Student: The target is retinol binding protein 7: LPALLGCSLLLSSDNFEGYVLALGIDFATRKIANLLKPQKVIEQNGDSFTIHTSGSLKNYLVKFTVGEEFDEDNKGLDNRKCRSLVTWDNDSLTCVQKGEKKNRGWTHWIEGDQLHLVLTTCGQVCKQTFQRA
The starting nanobody, numbered sequentially like the target: QVKLQQSGGGLVQPGGSLRLSCAASESVPNILSMGWYRQAPGNQRELVATIFRDGEIYYADSVKGRFTISRDNAKNTVYLQMNNLEPGDTAVYYCNLGALDDRGQLEEYWGQGTQVTVSS

Structure prediction before any mutation:
């Protein structure tokens, strides 16, 4: 997925409120989150990825290898721990985050100079677009 | 190192009033929010009231009209005036301060907690 490499800044976000409400995040934290403009840096080495999100509620880094389950700590968002698995879905990276919240996951993909992210949990769908810097 | 020191609280009869205070040990730059949470035994911590940097104030529905949040920036202090207290207000109250550090990242500070008990 070499097209996902590099730094990207948040351009737009749709229904982030529904997503974070479903995660049980309080109003004060949601309002603060809406004032922030996170950026993403995605690094790839073979099937192994590092996704660094900064400028958000808390900077965090997740590392995984496609096809291998890993323990994910959502510290800084809802602070829940998940057993997560990332797989390829055509040209997209799709993650299933198994834990307390149902149908939790995400999908990253690139179209042109934009990185797209879909976040899901409990029937809520949040769509975000990041612009390659 | 910034520390939040809470004071106030105690035992009061239903209908009574209390004022909570929370003072930061030093001036905190780039404050985004100052507020109060509470946690009763067996329950999750819940947001009670917050003042944001832009001046917007939030109150939980359960306390609207009864609680008033205020701040004194010169004293680095946030207050919660609690009027017409009900037994359901019994909880440990925690102050919270959210600020941006010099790298633009969110830092949160929490007070030690203050018990408020409302009983006849």

Tutor: Every structure and binding outcome here is computed, and none comes from an assay.

Student: Are L32I, F52Y and E56Y tolerated together without loss of affinity?

Tutor: No, predicted affinity falls against the starting design, our reference. In CDR1, L32 grazes target I32. In CDR2, F52 rests against target F27, A28 and K31, and E56 forms a salt bridge with K31. Tyrosine cannot keep that charge pairing, which may matter, but the variant has no reliable pose to inspect.

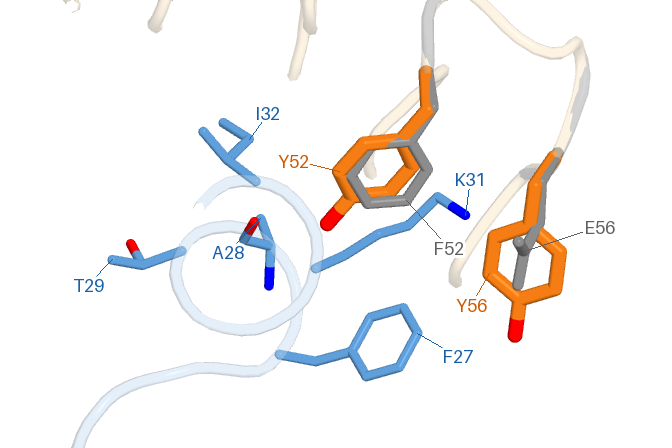
F52Y and E56Y on the reference pose near target F27, A28 and K31, with old side chains gray, new ones orange and target residues blue. The close-ups each come from a single predicted structure, whose polar contacts are dashed; the text counts only contacts that most of the models share.

Student: Where does L100R belong: stronger binder, weaker binder or no change?

Tutor: Weaker, by prediction. L100, in CDR3, only brushes target L36. A charge may be unwelcome beside that leucine, though the new placement is too uncertain to tell.

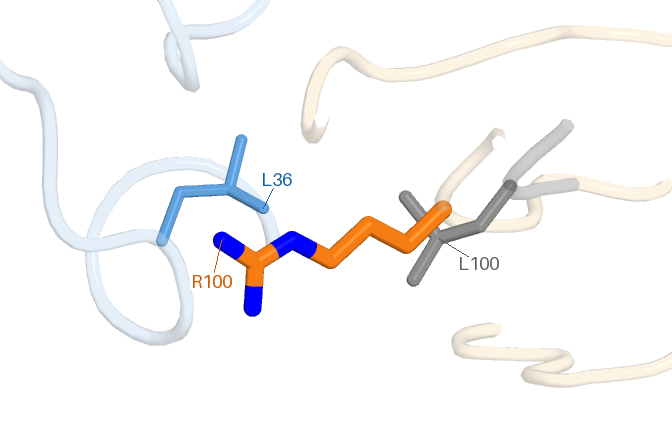
L100R beside target L36.

Student: Up, down or flat for F52D, D54Y and G98L?

Tutor: Predicted binding goes far down, with no dependable pose. The variant gives up the F52 ring and the salt bridge from D54 to target K31, while adding bulk at CDR3's G98, which has no steady contact. Any of these could contribute.

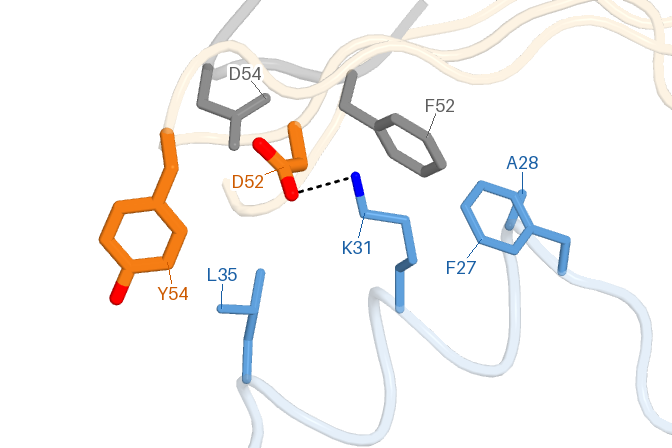
F52D and D54Y near target F27, A28 and K31.

Student: Does the nanobody bind better with S33I and Y58I?

Tutor: No, it is predicted to bind worse. S33, in CDR1, scarcely reaches target I32, while Y58, in CDR2, leans on target F27. Losing that aromatic pairing is a plausible cost, but the new contacts are unresolved.

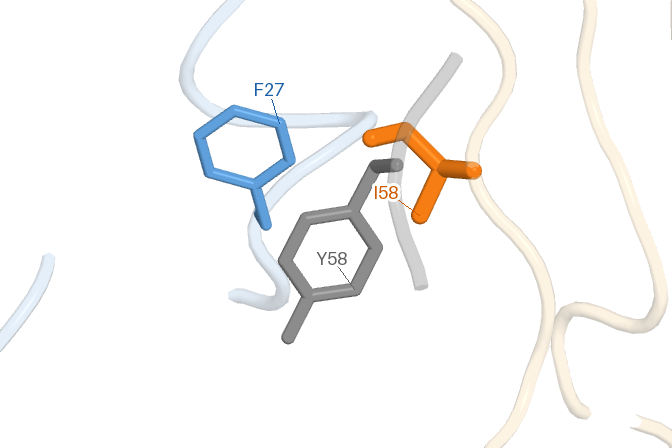
Y58I beside target F27.

Student: Is S33H tolerated on its own?

Tutor: No, computed affinity drops. A bulky, polar ring may fit poorly where serine just meets target I32, although no trustworthy pose confirms this.

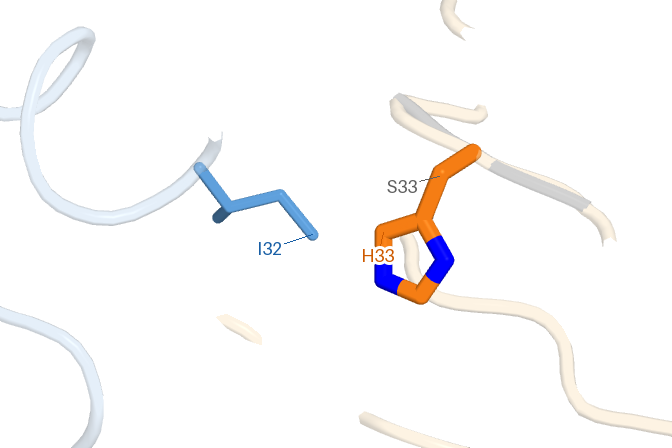
S33H on the reference pose beside target I32.

Student: How would you sort the variant with D54N, Q105D and L106I?

Tutor: As a weaker binder in the model, and one it cannot place confidently. Asparagine removes the charge that pairs with target K31. In CDR3, aspartate shortens a side chain that hydrogen-bonds to target N59, and isoleucine reshapes one nestled against target I32 and L57.

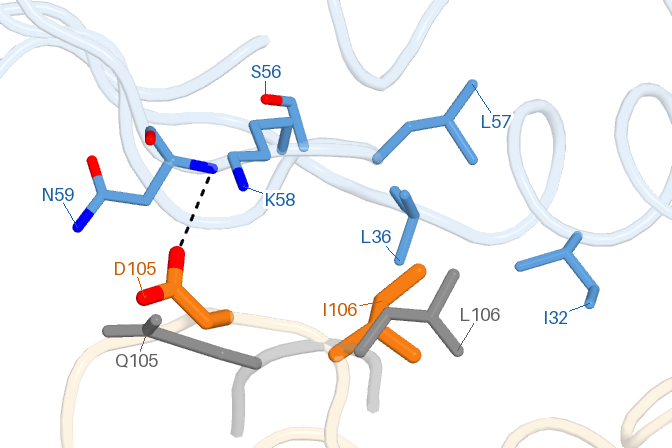
L106I and Q105D near target I32, L57 and N59.

Student: Which way does binding move with F52Y, Q105H and L106V?

Tutor: Down, as predicted, with the pose unsettled. F52 gains a hydroxyl beside target F27, A28 and K31, and Q105's hydrogen-bonding amide becomes a ring. Valine may be too short to span target I32 and L57, but its effect is not isolated.

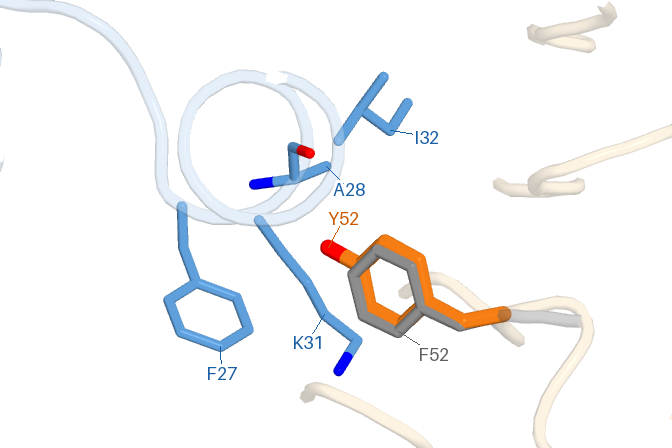
F52Y on the reference pose near target F27, A28 and K31.

Student: Do S33L, Y58E and Q105E give better binding?

Tutor: No, the prediction is worse. Leucine adds hydrophobic bulk near target I32, while glutamates replace the ring against target F27 and the amide bonded to target N59. Without a credible pose, I cannot divide the blame.

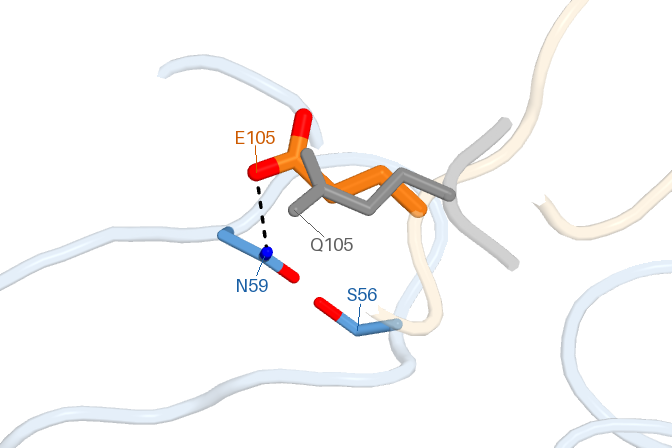
Q105E near target S56 and N59.

Student: Does affinity survive L32F, Y58K and L106A?

Tutor: No, the predicted loss is large. Phenylalanine enlarges a marginal contact, lysine replaces the aromatic partner of target F27, and alanine trims away most of the side chain touching target I32 and L57. Lost packing is a reasonable guess, since no clear arrangement emerges.

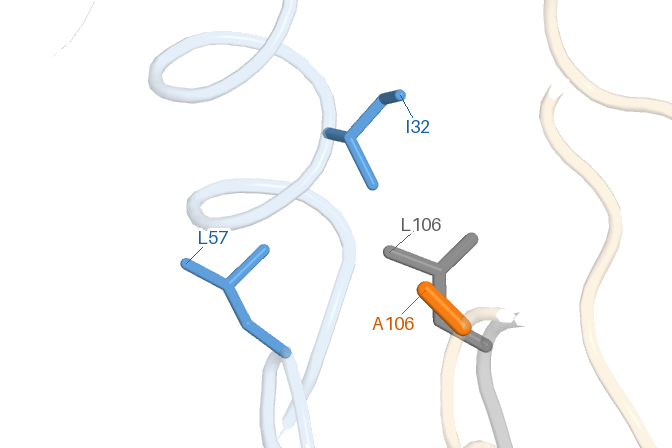
L106A on the reference pose near target I32 and L57.

Student: Stronger, weaker or unchanged with S33I and D54G?

Tutor: Weaker is the prediction, and the docking is uncertain. Isoleucine puts a branched side chain near target I32. Glycine removes a salt bridge to target K31 and may loosen CDR2.

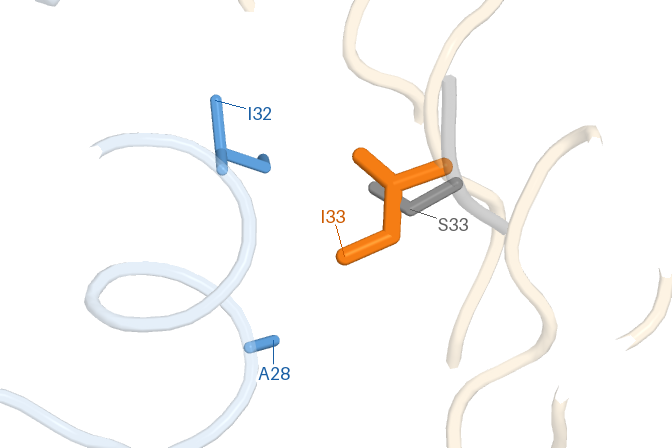
S33I near target A28 and I32.

Student: Up, down or flat for Y58D with Q105E?

Tutor: Down in the computation, again without a firm pose. Aspartate is a poor chemical substitute for a ring against target F27, and glutamate cannot donate a hydrogen bond to target N59 as glutamine can. The starting design remains the reference.

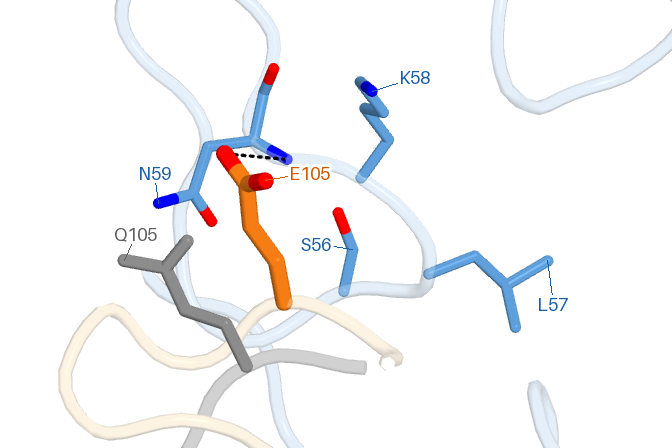
Q105E near target L57 and N59.

Student: Is binding better with L32Y and Q105L?

Tutor: Yes, predicted binding improves, and this becomes the reference. The pose shifts. Where leucine grazed target I32, tyrosine lies against target L35, and L105 contacts target K37 instead of N59. Binder Q44, F52 and E56 pick up target K75, I32 and F27 respectively, while framework residues Y37 and L47 release target D26. Added hydrophobic contact may help, but neither replacement can claim the gain alone.

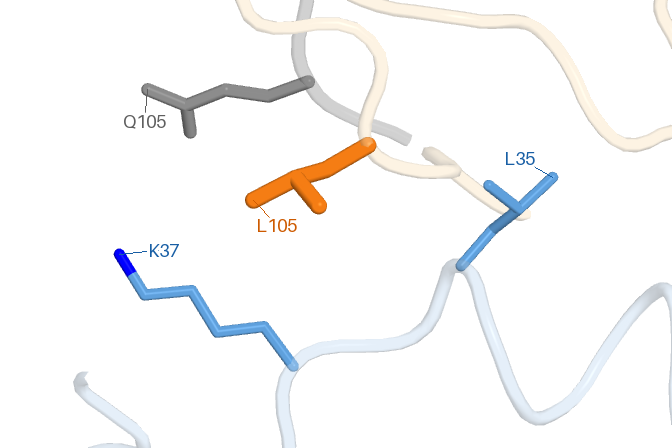
Q105L near target L35 and K37, with the old binder laid onto the new pose.

Student: Are Y32L and R103D tolerated?

Tutor: No, modelled affinity falls sharply and the pose changes. Binder position 32 trades target L35 for I32. In CDR3, R103 sits near the like charge of target K37, so reversing it looks sensible, yet aspartate finds no steady partner. These contacts do not explain the size of the loss.

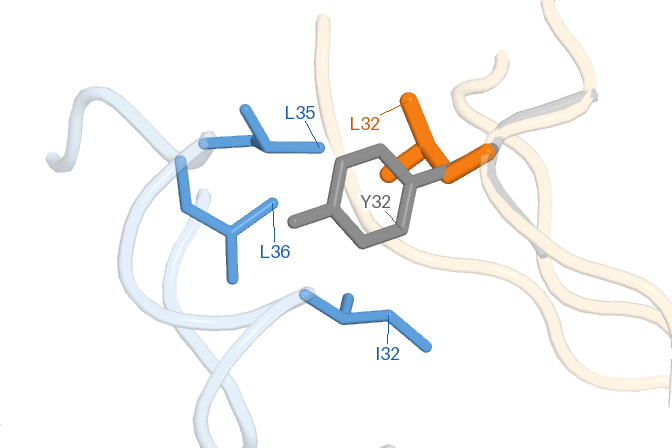
Y32L near target I32, L35 and L36, with the old binder laid onto the new pose.

Student: Which bin takes Y32R, L106G and E108M?

Tutor: Much weaker predicted binding, with no convincing pose. In the reference, Y32 touches target L35, L106 lies against target L35 and L36 and makes a backbone hydrogen bond to L35, and E108 meets target L36. Adding a charge and removing a leucine around this hydrophobic patch may outweigh anything methionine offers.

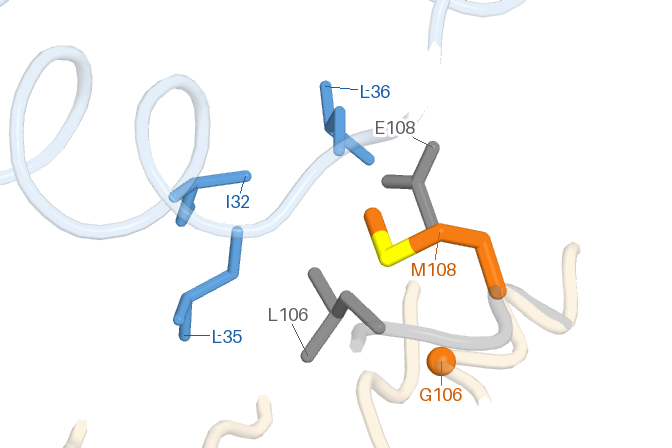
L106G and E108M on the reference pose near target L35 and L36.

Student: Up, down or flat for Y32W and Y58A?

Tutor: Far down, by prediction. Y58 now covers target D26, F27 and A28, which alanine could hardly do, and tryptophan may crowd target L35. The variant's placement is too doubtful to separate these explanations.

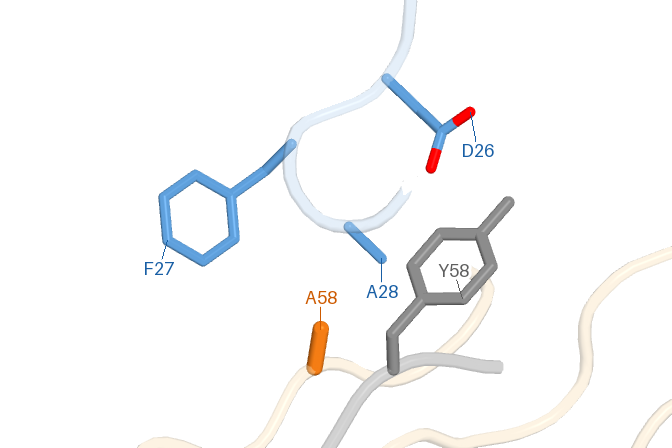
Y58A near target D26, F27 and A28.

Student: Does G98R make it bind better?

Tutor: Yes, in the prediction, and it becomes the reference. Glycine has no lasting contact, whereas arginine hydrogen-bonds to target T29 and lies against T29 and I32. Its long stem and polar tip seem to suit that mixed surface. The pose shifts again: binder Y32 adds target I32 and binder Y37 regains its hydrogen bond to target D26, while the recent contacts of Q44, F52 and E56 disappear.

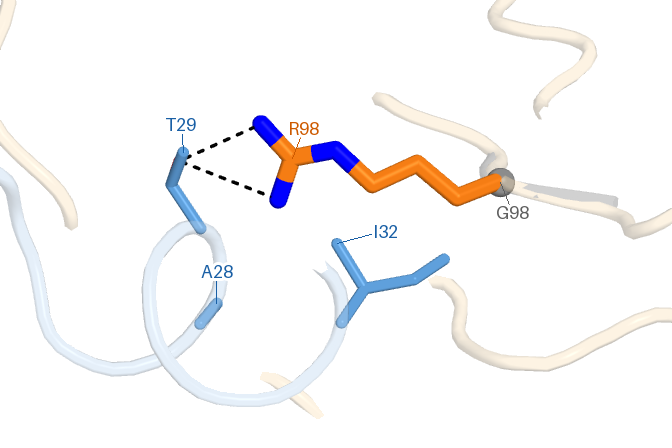
G98R near target A28, T29 and I32, with the old binder laid onto the new pose.

Student: Are Y32L, Y58H and G104W tolerated?

Tutor: Yes, predicted affinity is about unchanged, so the reference stays. Y32 touches target K31, I32 and L35, and leucine keeps only I32. Histidine preserves a ring against target F27. In CDR3, G104 skims target L36, but tryptophan finds no stable contact. Binder F52 gains target I32 as binder L100 loses it, so gains and losses may cancel.

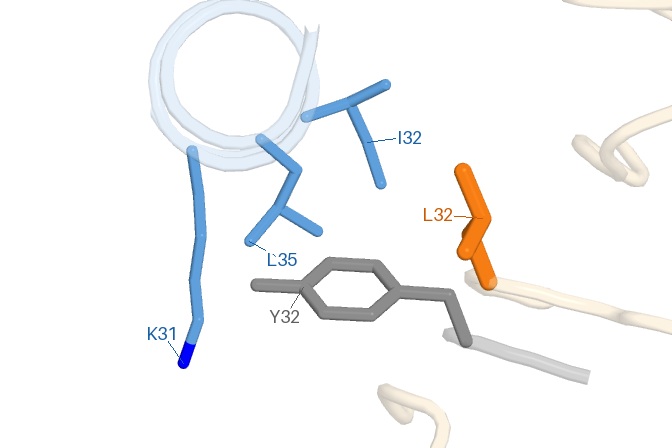
Y32L near target K31, I32 and L35.

Student: Stronger, weaker or unchanged with S33L, F52V and G104D?

Tutor: Stronger in the model, making this the reference. S33 has no steady contact, but leucine settles against target A28 and I32. Valine gives up the ring's packing and only brushes target F27 and K31, which may leave room for that leucine. D104, like glycine, hardly reaches target L36. Binder L47 and E56 gain target F27, and binder Y37 loses a hydrogen bond to target T29. S33L also appeared in an unfavorable step, so the credit belongs to the combination.

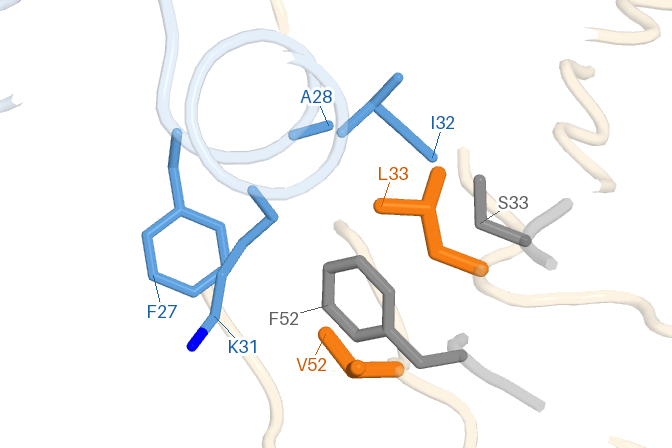
F52V and S33L near target F27, A28, K31 and I32.

Student: Which design is best overall?

Tutor: That one, carrying L32Y, S33L, F52V, G98R, G104D and Q105L. It has a confidently modelled interface and is predicted to bind far better than the start: QVKLQQSGGGLVQPGGSLRLSCAASESVPNIYLMGWYRQAPGNQRELVATIVRDGEIYYADSVKGRFTISRDNAKNTVYLQMNNLEPGDTAVYYCNLRALDDRDLLEEYWGQGTQVTVSS

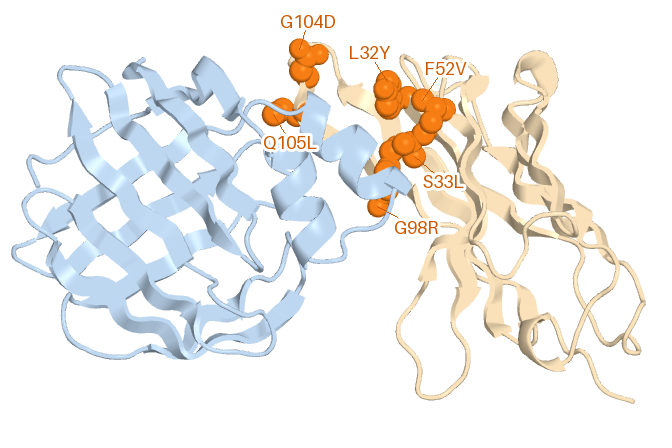
The final complex, with the target pale blue, the binder pale orange and side chains that differ from the start as orange spheres.

Student: What does this target want from a binder?

Tutor: The predictions favor hydrophobic cover along its helix from F27 to L35, with polar partners alongside. Binder Y32 covers target K31, I32 and L35, L33 covers A28 and I32, and L106 bridges I32 and L57. Binder L47 and Y58 meet target F27, and T50 meets A28. For polar contacts, binder Y37 hydrogen-bonds to target D26, E56 pairs with target K31, and R98 hydrogen-bonds to target T29. Only G98R shows a gain on its own.

They favor keeping a ring at binder position 58 and leucine at 106, though that evidence comes from combined replacements, while position 52 can be smaller in the right company. Avoid S33H and L100R, each unfavorable alone in the starting design, and be wary of removing the acidic side chains near target K31.